Designing a minibinder for a cyclophilin TM1367-like protein

A tryptophan on a loop offers its broad indole ring to an approaching binder. It belongs to our target, a bacterial cyclophilin TM1367-like domain-containing protein, which we pair with a helical minibinder of 92 residues.

Target sequence: MIEPGKLVRVKIGDLTLNAELYRSDAAEDFWESLPQSGTVNRWGQEVYAAIPLQLEPTAEDREVVFVGELAYWPPGSALCVFWGPTPASRSPEEIRAASKVIPLGRLRIVPTPDLDSSQAGDTITVERAE

Starting binder: MEEVRKLLEEIKEKYEEMKKADGKRKRELFREAIELFEEIRDEFEKEGYRELAERAENIVKYFKEQEKNSTNFSNMPGNVKLAYYSLLEELQ

Here is the predicted structure of the unmutated complex.
Amino acid sequence: MIEPGKLVRVKIGDLTLNAELYRSDAAEDFWESLPQSGTVNRWGQEVYAAIPLQLEPTAEDREVVFVGELAYWPPGSALCVFWGPTPASRSPEEIRAASKVIPLGRLRIVPTPDLDSSQAGDTITVERAE
Amino acid sequence: MEEVRKLLEEIKEKYEEMKKADGKRKRELFREAIELFEEIRDEFEKEGYRELAERAENIVKYFKEQEKNSTNFSNMPGNVKLAYYSLLEELQ
């Protein structure tokens, strides 16, 4: 039986979302560093924010990610939340980071219209939900 | 590809300078970065790299829309850095 990952609460401005972290070493390091906060930047259907956490690249890093995926972008030390195409995407169906990201977890519900309303300058916070 | 690498180096200098610049200068640097991405697009087209030219064009369109719709350019250094990496990784 695979146990569920750890639950986190993600706030972007006034939007509150629930996510489940993966069981990877990177996700565990992220969990241990919580709470985290930063100032949102937009990159297509992605928000990202620099956080004071340094994670090492892994073999599981990917450029193409899942809808609702949380990830860490090492060049900017950034927490990322993806929900659709970015300027780096090759098609409207592809969710592609600017470069390889370290997967951390997934949003449980992806409210695209609410996420689309997020603004650069909003605060993003992540805290343990359990 | 050597010319694209030189243009990318100039873009890196732009986003680093943007981090330190005030609002008016930051907007000027952002526009200069857009022009460098246009040169990269044109260089990819000349050398036959159609998919990379298309990515550069998508970056240019996204940034031009941001320039048109934004009154605060504080987040633009990060976005220029993202765009830089998205093209740099393809030159490996």
């Amino acid at each position: 039986m695979i146990e569920p990952g750890k639950l986190v609460r993600v706030k972007i401005g006034d939007l509150t979302l629930n996510a489940e972290l993966y069981r990877s070493d990177a996700a565990e390091d992220f969990w241990e560093s919580l709470p985290q906060s930063g100032t949102v930047n937009r990159w297509g259907q992605e928000v990202y924010a620099a956080i004071p956490l340094q994670l090492e690249p892994t073999a599981e890093d990917r450029e193409v990610v899942f809808v609702g995926e949380l990830a860490y972008w090492p060049p900017g030390s950034a927490l990322c939340v993806f929900w659709g195409p970015t300027p780096a995407s090759r098609s409207p169906e592809e969710i592609r980071a600017a470069s390889k990201v370290i997967p951390l977890g997934r949003l449980r519900i992806v409210p695209t219209p609410d996420l689309d309303s997020s603004q650069a300058g909003d605060t993003i916070t992540v805290e343990r939900a359990e | 590809m050597e010319e694209v690498r030189k243009l990318l180096e100039e873009i890196k200098e732009k986003y680093e300078e943007m981090k330190k610049a005030d609002g008016k200068r930051k907007r000027e640097l952002f526009r200069e970065a857009i022009e460098l991405f246009e040169e990269i697009r044109d260089e990819f087209e000349k050398e036959g790299y159609r998919e990379l030219a298309e990515r550069a064009e998508n970056i240019v369109k996204y940034f031009k829309e941001q320039e048109k719709n934004s009154t605060n350019f504080s987040n633009m250094p990060g976005n220029v850095k993202l765009a830089y990496y998205s093209l740099l990784e393809e030159l490996q």

That tryptophan is the target's Trp43, and binder helices 3 and 4 both start out against it. None of these binders has been made or assayed, so every structure and binding effect is a prediction. Each design applies swaps to the running best, initially the starting binder, and is compared with it.

1. What does N79L+A83W do to helix 4? Binder Asn79 hydrogen-bonds to the target's Tyr48 and Arg42 backbone, and both it and Ala83 lie against target Trp43. Prediction: The design scores far below the running best, and no reliable binding arrangement emerges. Lost hydrogen bonds or crowding by the new tryptophan could be responsible.

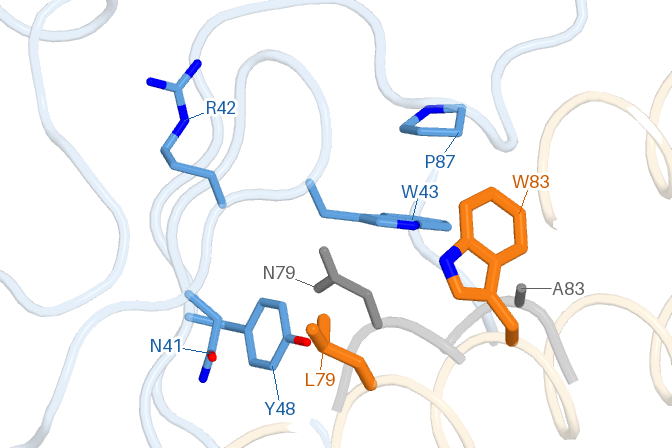
N79L+A83W with target Asn41, Arg42, Trp43, Tyr48 and Pro87; old side chains are gray, new ones orange and target residues blue. In every panel, a dashed line is a polar contact in that particular model; the description keeps to bonds found in a majority of the models.

2. How does E39K+F63L fare? Binder Glu39, on helix 2, has no lasting target contact, while Phe63, on helix 3, leans on target Trp43. Prediction: It ranks lower. Neither new residue holds a target contact, which suggests that losing the aromatic packing is costly, though the charge reversal may contribute.

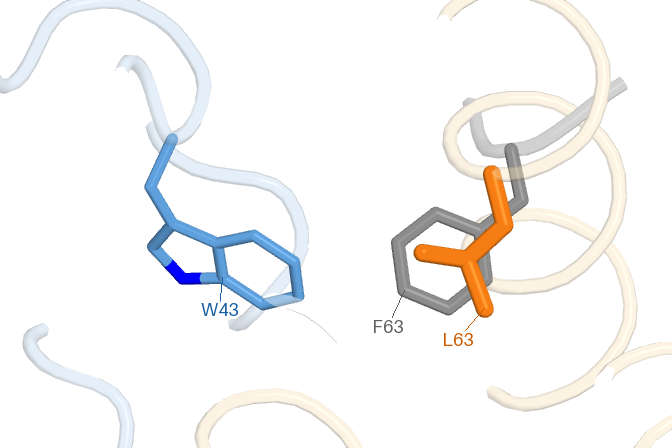
F63L beside target Trp43.

3. What follows from Y62D+Q66M on helix 3? Binder Tyr62 rests on target Trp43, Gly44 and Pro87 and hydrogen-bonds to the Gly44 backbone; binder Gln66 only grazes target Arg42. Prediction: The pair is expected to weaken binding greatly, and the binder's placement becomes uncertain. A short, charged aspartate probably cannot cover the surface that the ring does.

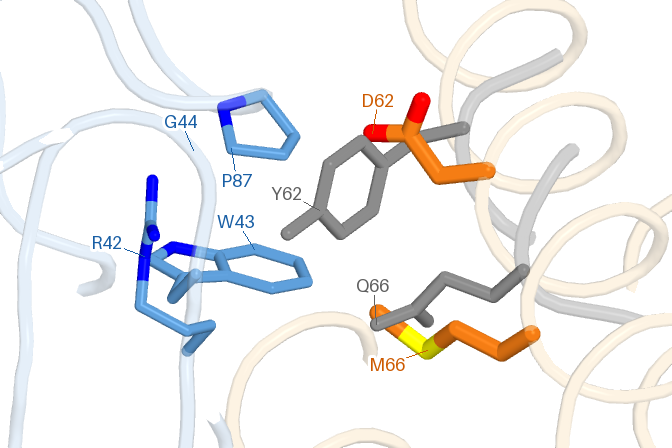
Y62D+Q66M with target Arg42, Trp43, Gly44 and Pro87.

4. What about Y62R+F63Y, which changes neighboring binder rings that both touch target Trp43? Prediction: It underperforms heavily in silico. Binder Tyr63 hydrogen-bonds to Trp43, but Arg62 retains only the packing against target Pro87. The new bond apparently cannot offset the loosened hold on the loop.

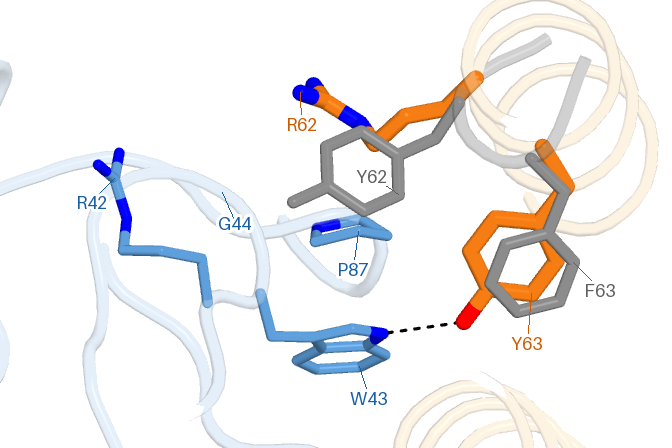
Y62R+F63Y with target Arg42, Trp43, Gly44 and Pro87.

5. What happens with Q66L, where the binder's glutamine brushes target Arg42? Prediction: The design ranks about level, and the running best stays. Leu66 finds no persistent partner, so that glancing contact likely contributes little.

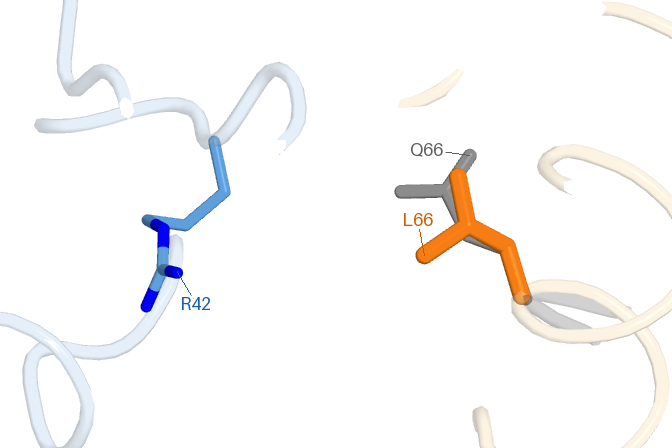
Q66L beside target Arg42.

6. Where does Y62D+E89D land? Binder Tyr62 lies along the target's Trp43 loop, and Glu89, on helix 4, touches target Ser99. Prediction: It ranks far lower, with no dependable model of the complex. Design 3 shares Y62D, making it the likelier cause, although neither design isolates it.

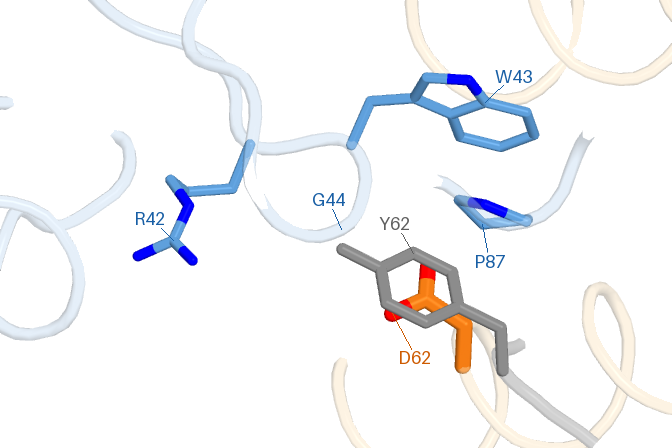
Y62D with target Arg42, Trp43, Gly44 and Pro87.

7. What if Y62V alone replaces the binder ring spanning target Trp43, Gly44 and Pro87? Prediction: The effect is strongly negative, despite new hydrogen bonds elsewhere. Val62 reaches only Pro87. Hydrophobicity seems insufficient here without tyrosine's reach and hydroxyl.

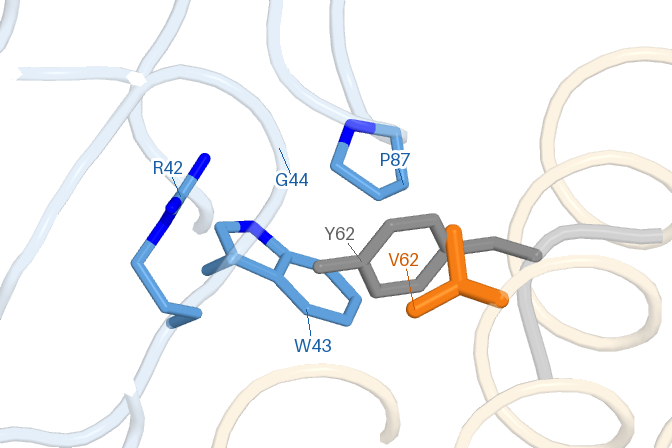
Y62V with target Arg42, Trp43, Gly44 and Pro87.

8. How does Y62M+N79Y compare? Both original binder residues touch target Trp43 and hydrogen-bond to the backbone beside it. Prediction: It scores far below the running best and cannot be placed with confidence. Methionine lacks the hydroxyl and tyrosine is much bulkier than asparagine, so either could spoil the fit.

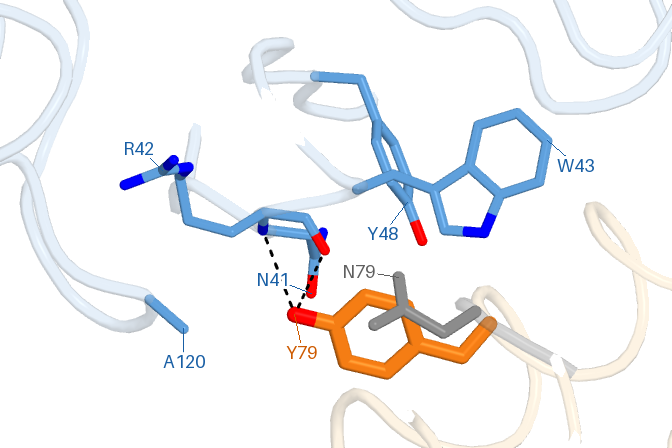
N79Y with target Asn41, Arg42, Trp43, Tyr48 and Ala120.

9. What comes of P77V, given that binder Pro77, on helix 4, has no stable target contact? Prediction: The design ranks higher and becomes the running best. The contacts do not explain this: Val77 has no regular partner either, and binder Asn75 stops touching target Asn41. Replacing proline may ease the local helix geometry.

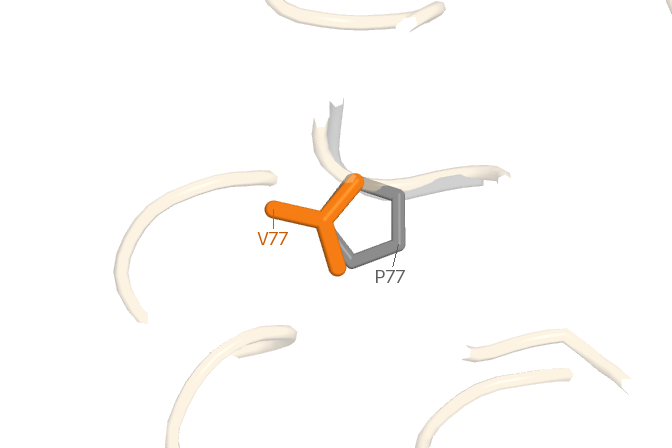
P77V, with no target residue near enough to be drawn.

10. What does E47K+Y62F bring? Binder Glu47, on helix 2, has no sustained target contact. Binder Tyr62 touches target Trp43, Gly44 and Pro87 and now hydrogen-bonds to the backbones of Arg42 and Gly44. Prediction: It underperforms in silico. Lys47 remains unengaged, and Phe62 keeps the Trp43 and Pro87 packing but loses the hydrogen bonds. The missing hydroxyl is the probable cost, though E47K cannot be excluded.

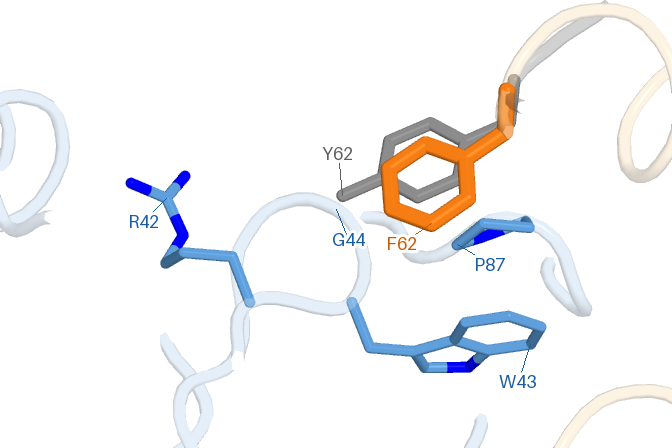
Y62F with target Arg42, Trp43, Gly44 and Pro87.

11. And N79L+Y85M? Binder Asn79 bonds to target Arg42 and Tyr48, while Tyr85, farther along helix 4, covers target Trp73 and Pro75. Prediction: Modelled binding weakens sharply, and no trustworthy arrangement is found. Leucine's side chain cannot hydrogen-bond and methionine has no flat face; both losses may matter.

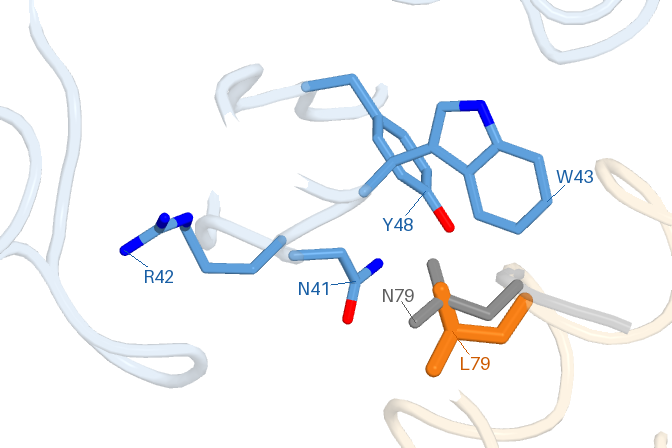
N79L with target Asn41, Arg42, Trp43 and Tyr48.

12. How does N79H perform, putting a polar ring where the binder's amide meets target Arg42, Trp43 and Tyr48? Prediction: It ranks much lower. His79 keeps the Arg42 bond and its own backbone bond to Tyr48, but its side chain now merely rests on Tyr48. Binder Asn75 and Ala83 also lose their packing, suggesting that the ring displaces this stretch of helix.

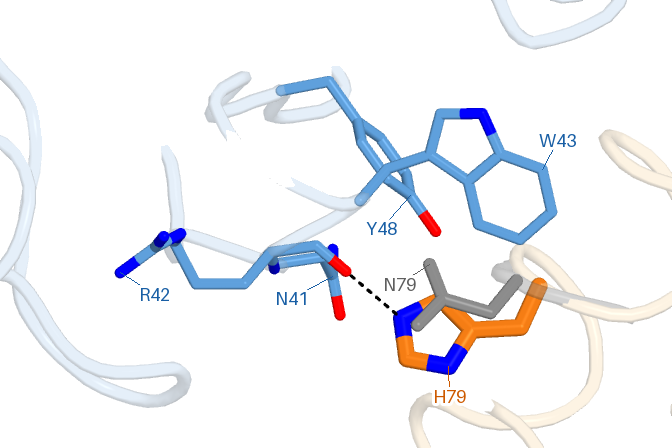
N79H with target Asn41, Arg42, Trp43 and Tyr48.

13. What should we expect of A83K+Y85I? Binder Ala83 sits against target Trp43, and Tyr85 against target Trp73 and Pro75. Prediction: The effect is large and negative, leaving the binder's position unresolved. Lysine may be too long for alanine's space, and isoleucine may cover less surface than tyrosine.

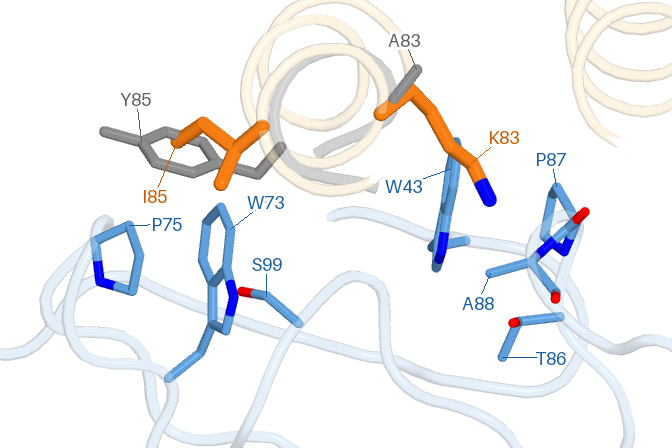
A83K+Y85I laid onto the earlier design's pose, with target Trp43, Trp73, Pro75, Thr86, Pro87, Ala88 and Ser99.

14. What if F63A+A83R shrinks one binder residue touching target Trp43 and enlarges another? Prediction: The design scores far below the running best, without a convincing complex. As in designs 1 and 13, bulk at position 83 may clash, but each case includes another swap.

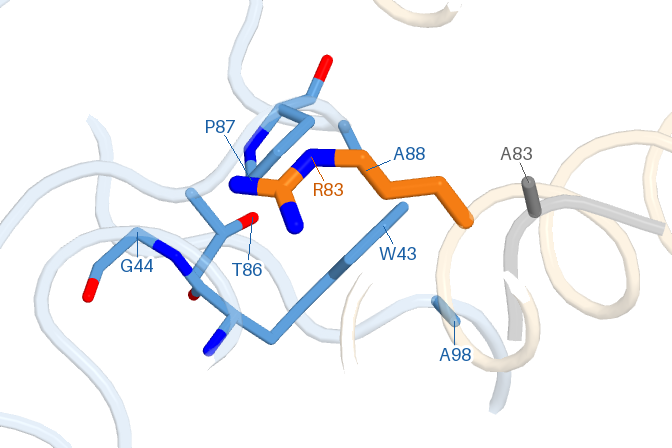
A83R laid onto the earlier design's pose, with target Trp43, Gly44, Thr86, Pro87, Ala88 and Ala98.

15. Where does N79Y+S86W rank? Binder Asn79 bridges target Arg42 and Tyr48, and Ser86, on helix 4, touches target Ala98. Prediction: It ranks far lower. Trp86 still meets Ala98, but Tyr79 only skims the site, and binder Gly78 loses its backbone bond to Tyr48. The larger residues plausibly pry this part of the helix away.

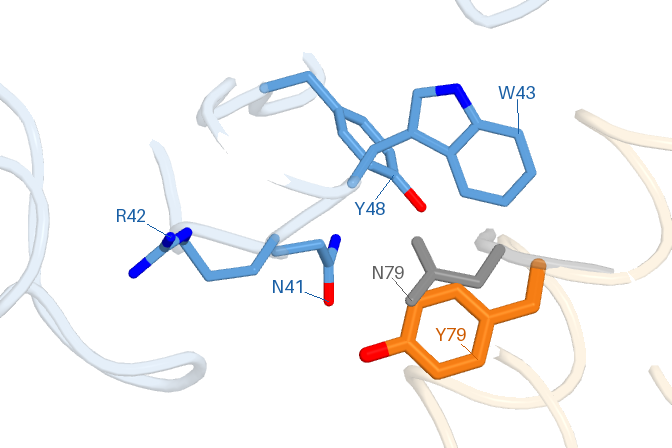
N79Y with target Asn41, Arg42, Trp43 and Tyr48.

16. What does N79D do, keeping the size but adding charge where binder Asn79 meets target Arg42, Trp43 and Tyr48? Prediction: It is expected to weaken binding. Asp79 stays bonded to Tyr48 but loses the Arg42 bond and the Trp43 packing. The likely reason is that a carboxylate cannot donate a hydrogen bond to a backbone carbonyl.

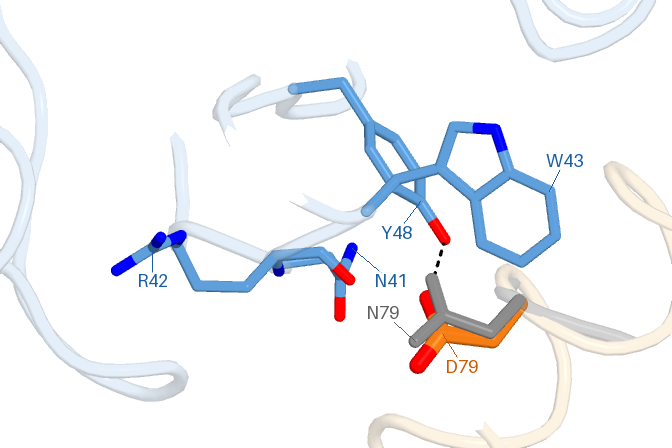
N79D with target Asn41, Arg42, Trp43 and Tyr48.

17. How about G23D+N75S? Binder Gly23, on helix 2, has no consistent target contact, and Asn75, on helix 4, touches target Ala120. Prediction: The design outperforms the running best in silico, and both swaps carry forward. Ser75 trades that packing for a hydrogen bond to target Asn41, which may explain the gain. Asp23 remains unengaged but could help indirectly.

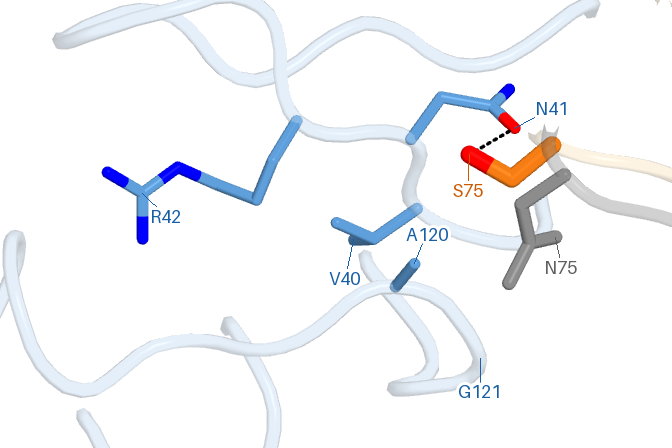
N75S with target Val40, Asn41, Arg42, Ala120 and Gly121.

18. What results from S86M+E90K? Binder Ser86 touches target Ala98; binder Glu90, near the end of helix 4, forms a salt bridge with target Arg90 but lies near target Glu63. Prediction: The pair scores above the running best and is kept. Met86 reaches target Ala88 as well as Ala98, while Lys90 pairs with Glu63 despite nearby target Arg90 and Arg96. Binder Arg55 moves its hydrogen bond from the target backbone at Ala88 to Ala98, and Asn58 gains one to target Pro87. Fuller nonpolar packing, the new charge pairing or both may help.

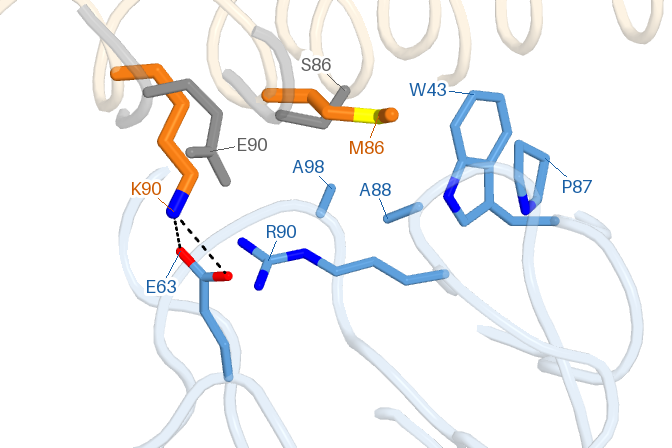
S86M+E90K with target Trp43, Glu63, Pro87, Ala88, Arg90 and Ala98.

19. How does N79Q+Y85F fare? It lengthens the binder amide bonded to target Arg42 and Tyr48 and removes the hydroxyl from the ring lying on target Trp73 and Pro75. Prediction: The effect is strongly negative, with no reliable placement. Given the other results at position 79, the extra methylene is the likelier cause, but Y85F is not tried alone.

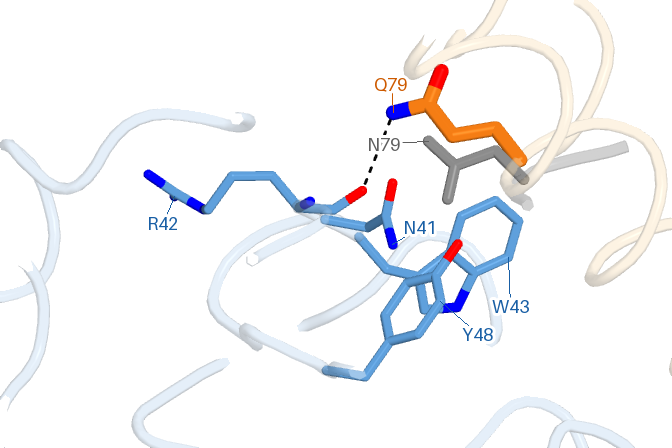
N79Q with target Asn41, Arg42, Trp43 and Tyr48.

The overall best is design 18, which carries G23D+N75S+P77V+S86M+E90K. It ranks far higher than the starting binder, and its interface is predicted with confidence.

Final binder: MEEVRKLLEEIKEKYEEMKKADDKRKRELFREAIELFEEIRDEFEKEGYRELAERAENIVKYFKEQEKNSTNFSSMVGNVKLAYYMLLEKLQ

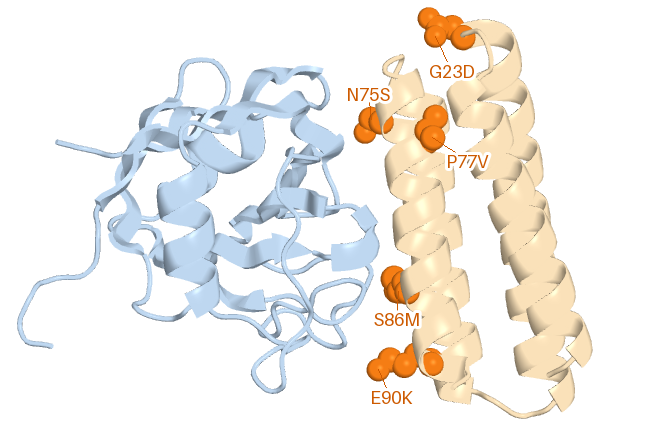
The whole final complex, with the target pale blue, the binder pale orange and side chains that differ from the start as orange spheres.

So what does this target want from a binder? The predictions favor surrounding its Trp43 with close packing while hydrogen-bonding to the adjacent backbone. On binder helix 3, that means tyrosine at 62, whose ring covers the loop and whose hydroxyl can reach target Arg42 and Gly44, with phenylalanine beside it at 63. On helix 4, it means asparagine at 79, a short, neutral amide linking the target's Arg42 backbone to Tyr48.

Around this core, binder Leu82, never swapped, nestles among target Trp43, Tyr48, Trp73 and Ala98, while binder Tyr85 covers target Trp73 and Pro75. The predictions also favor valine over proline at binder position 77. A small polar serine at 75, a long nonpolar methionine at 86 and a lysine at 90 facing target Glu63 are supported too, though only through paired swaps.

The predictions argue against replacing binder Tyr62 or Asn79, even with close chemical relatives. More tentatively, they discourage bulky residues at binder position 83 and giving up the rings at 63 and 85.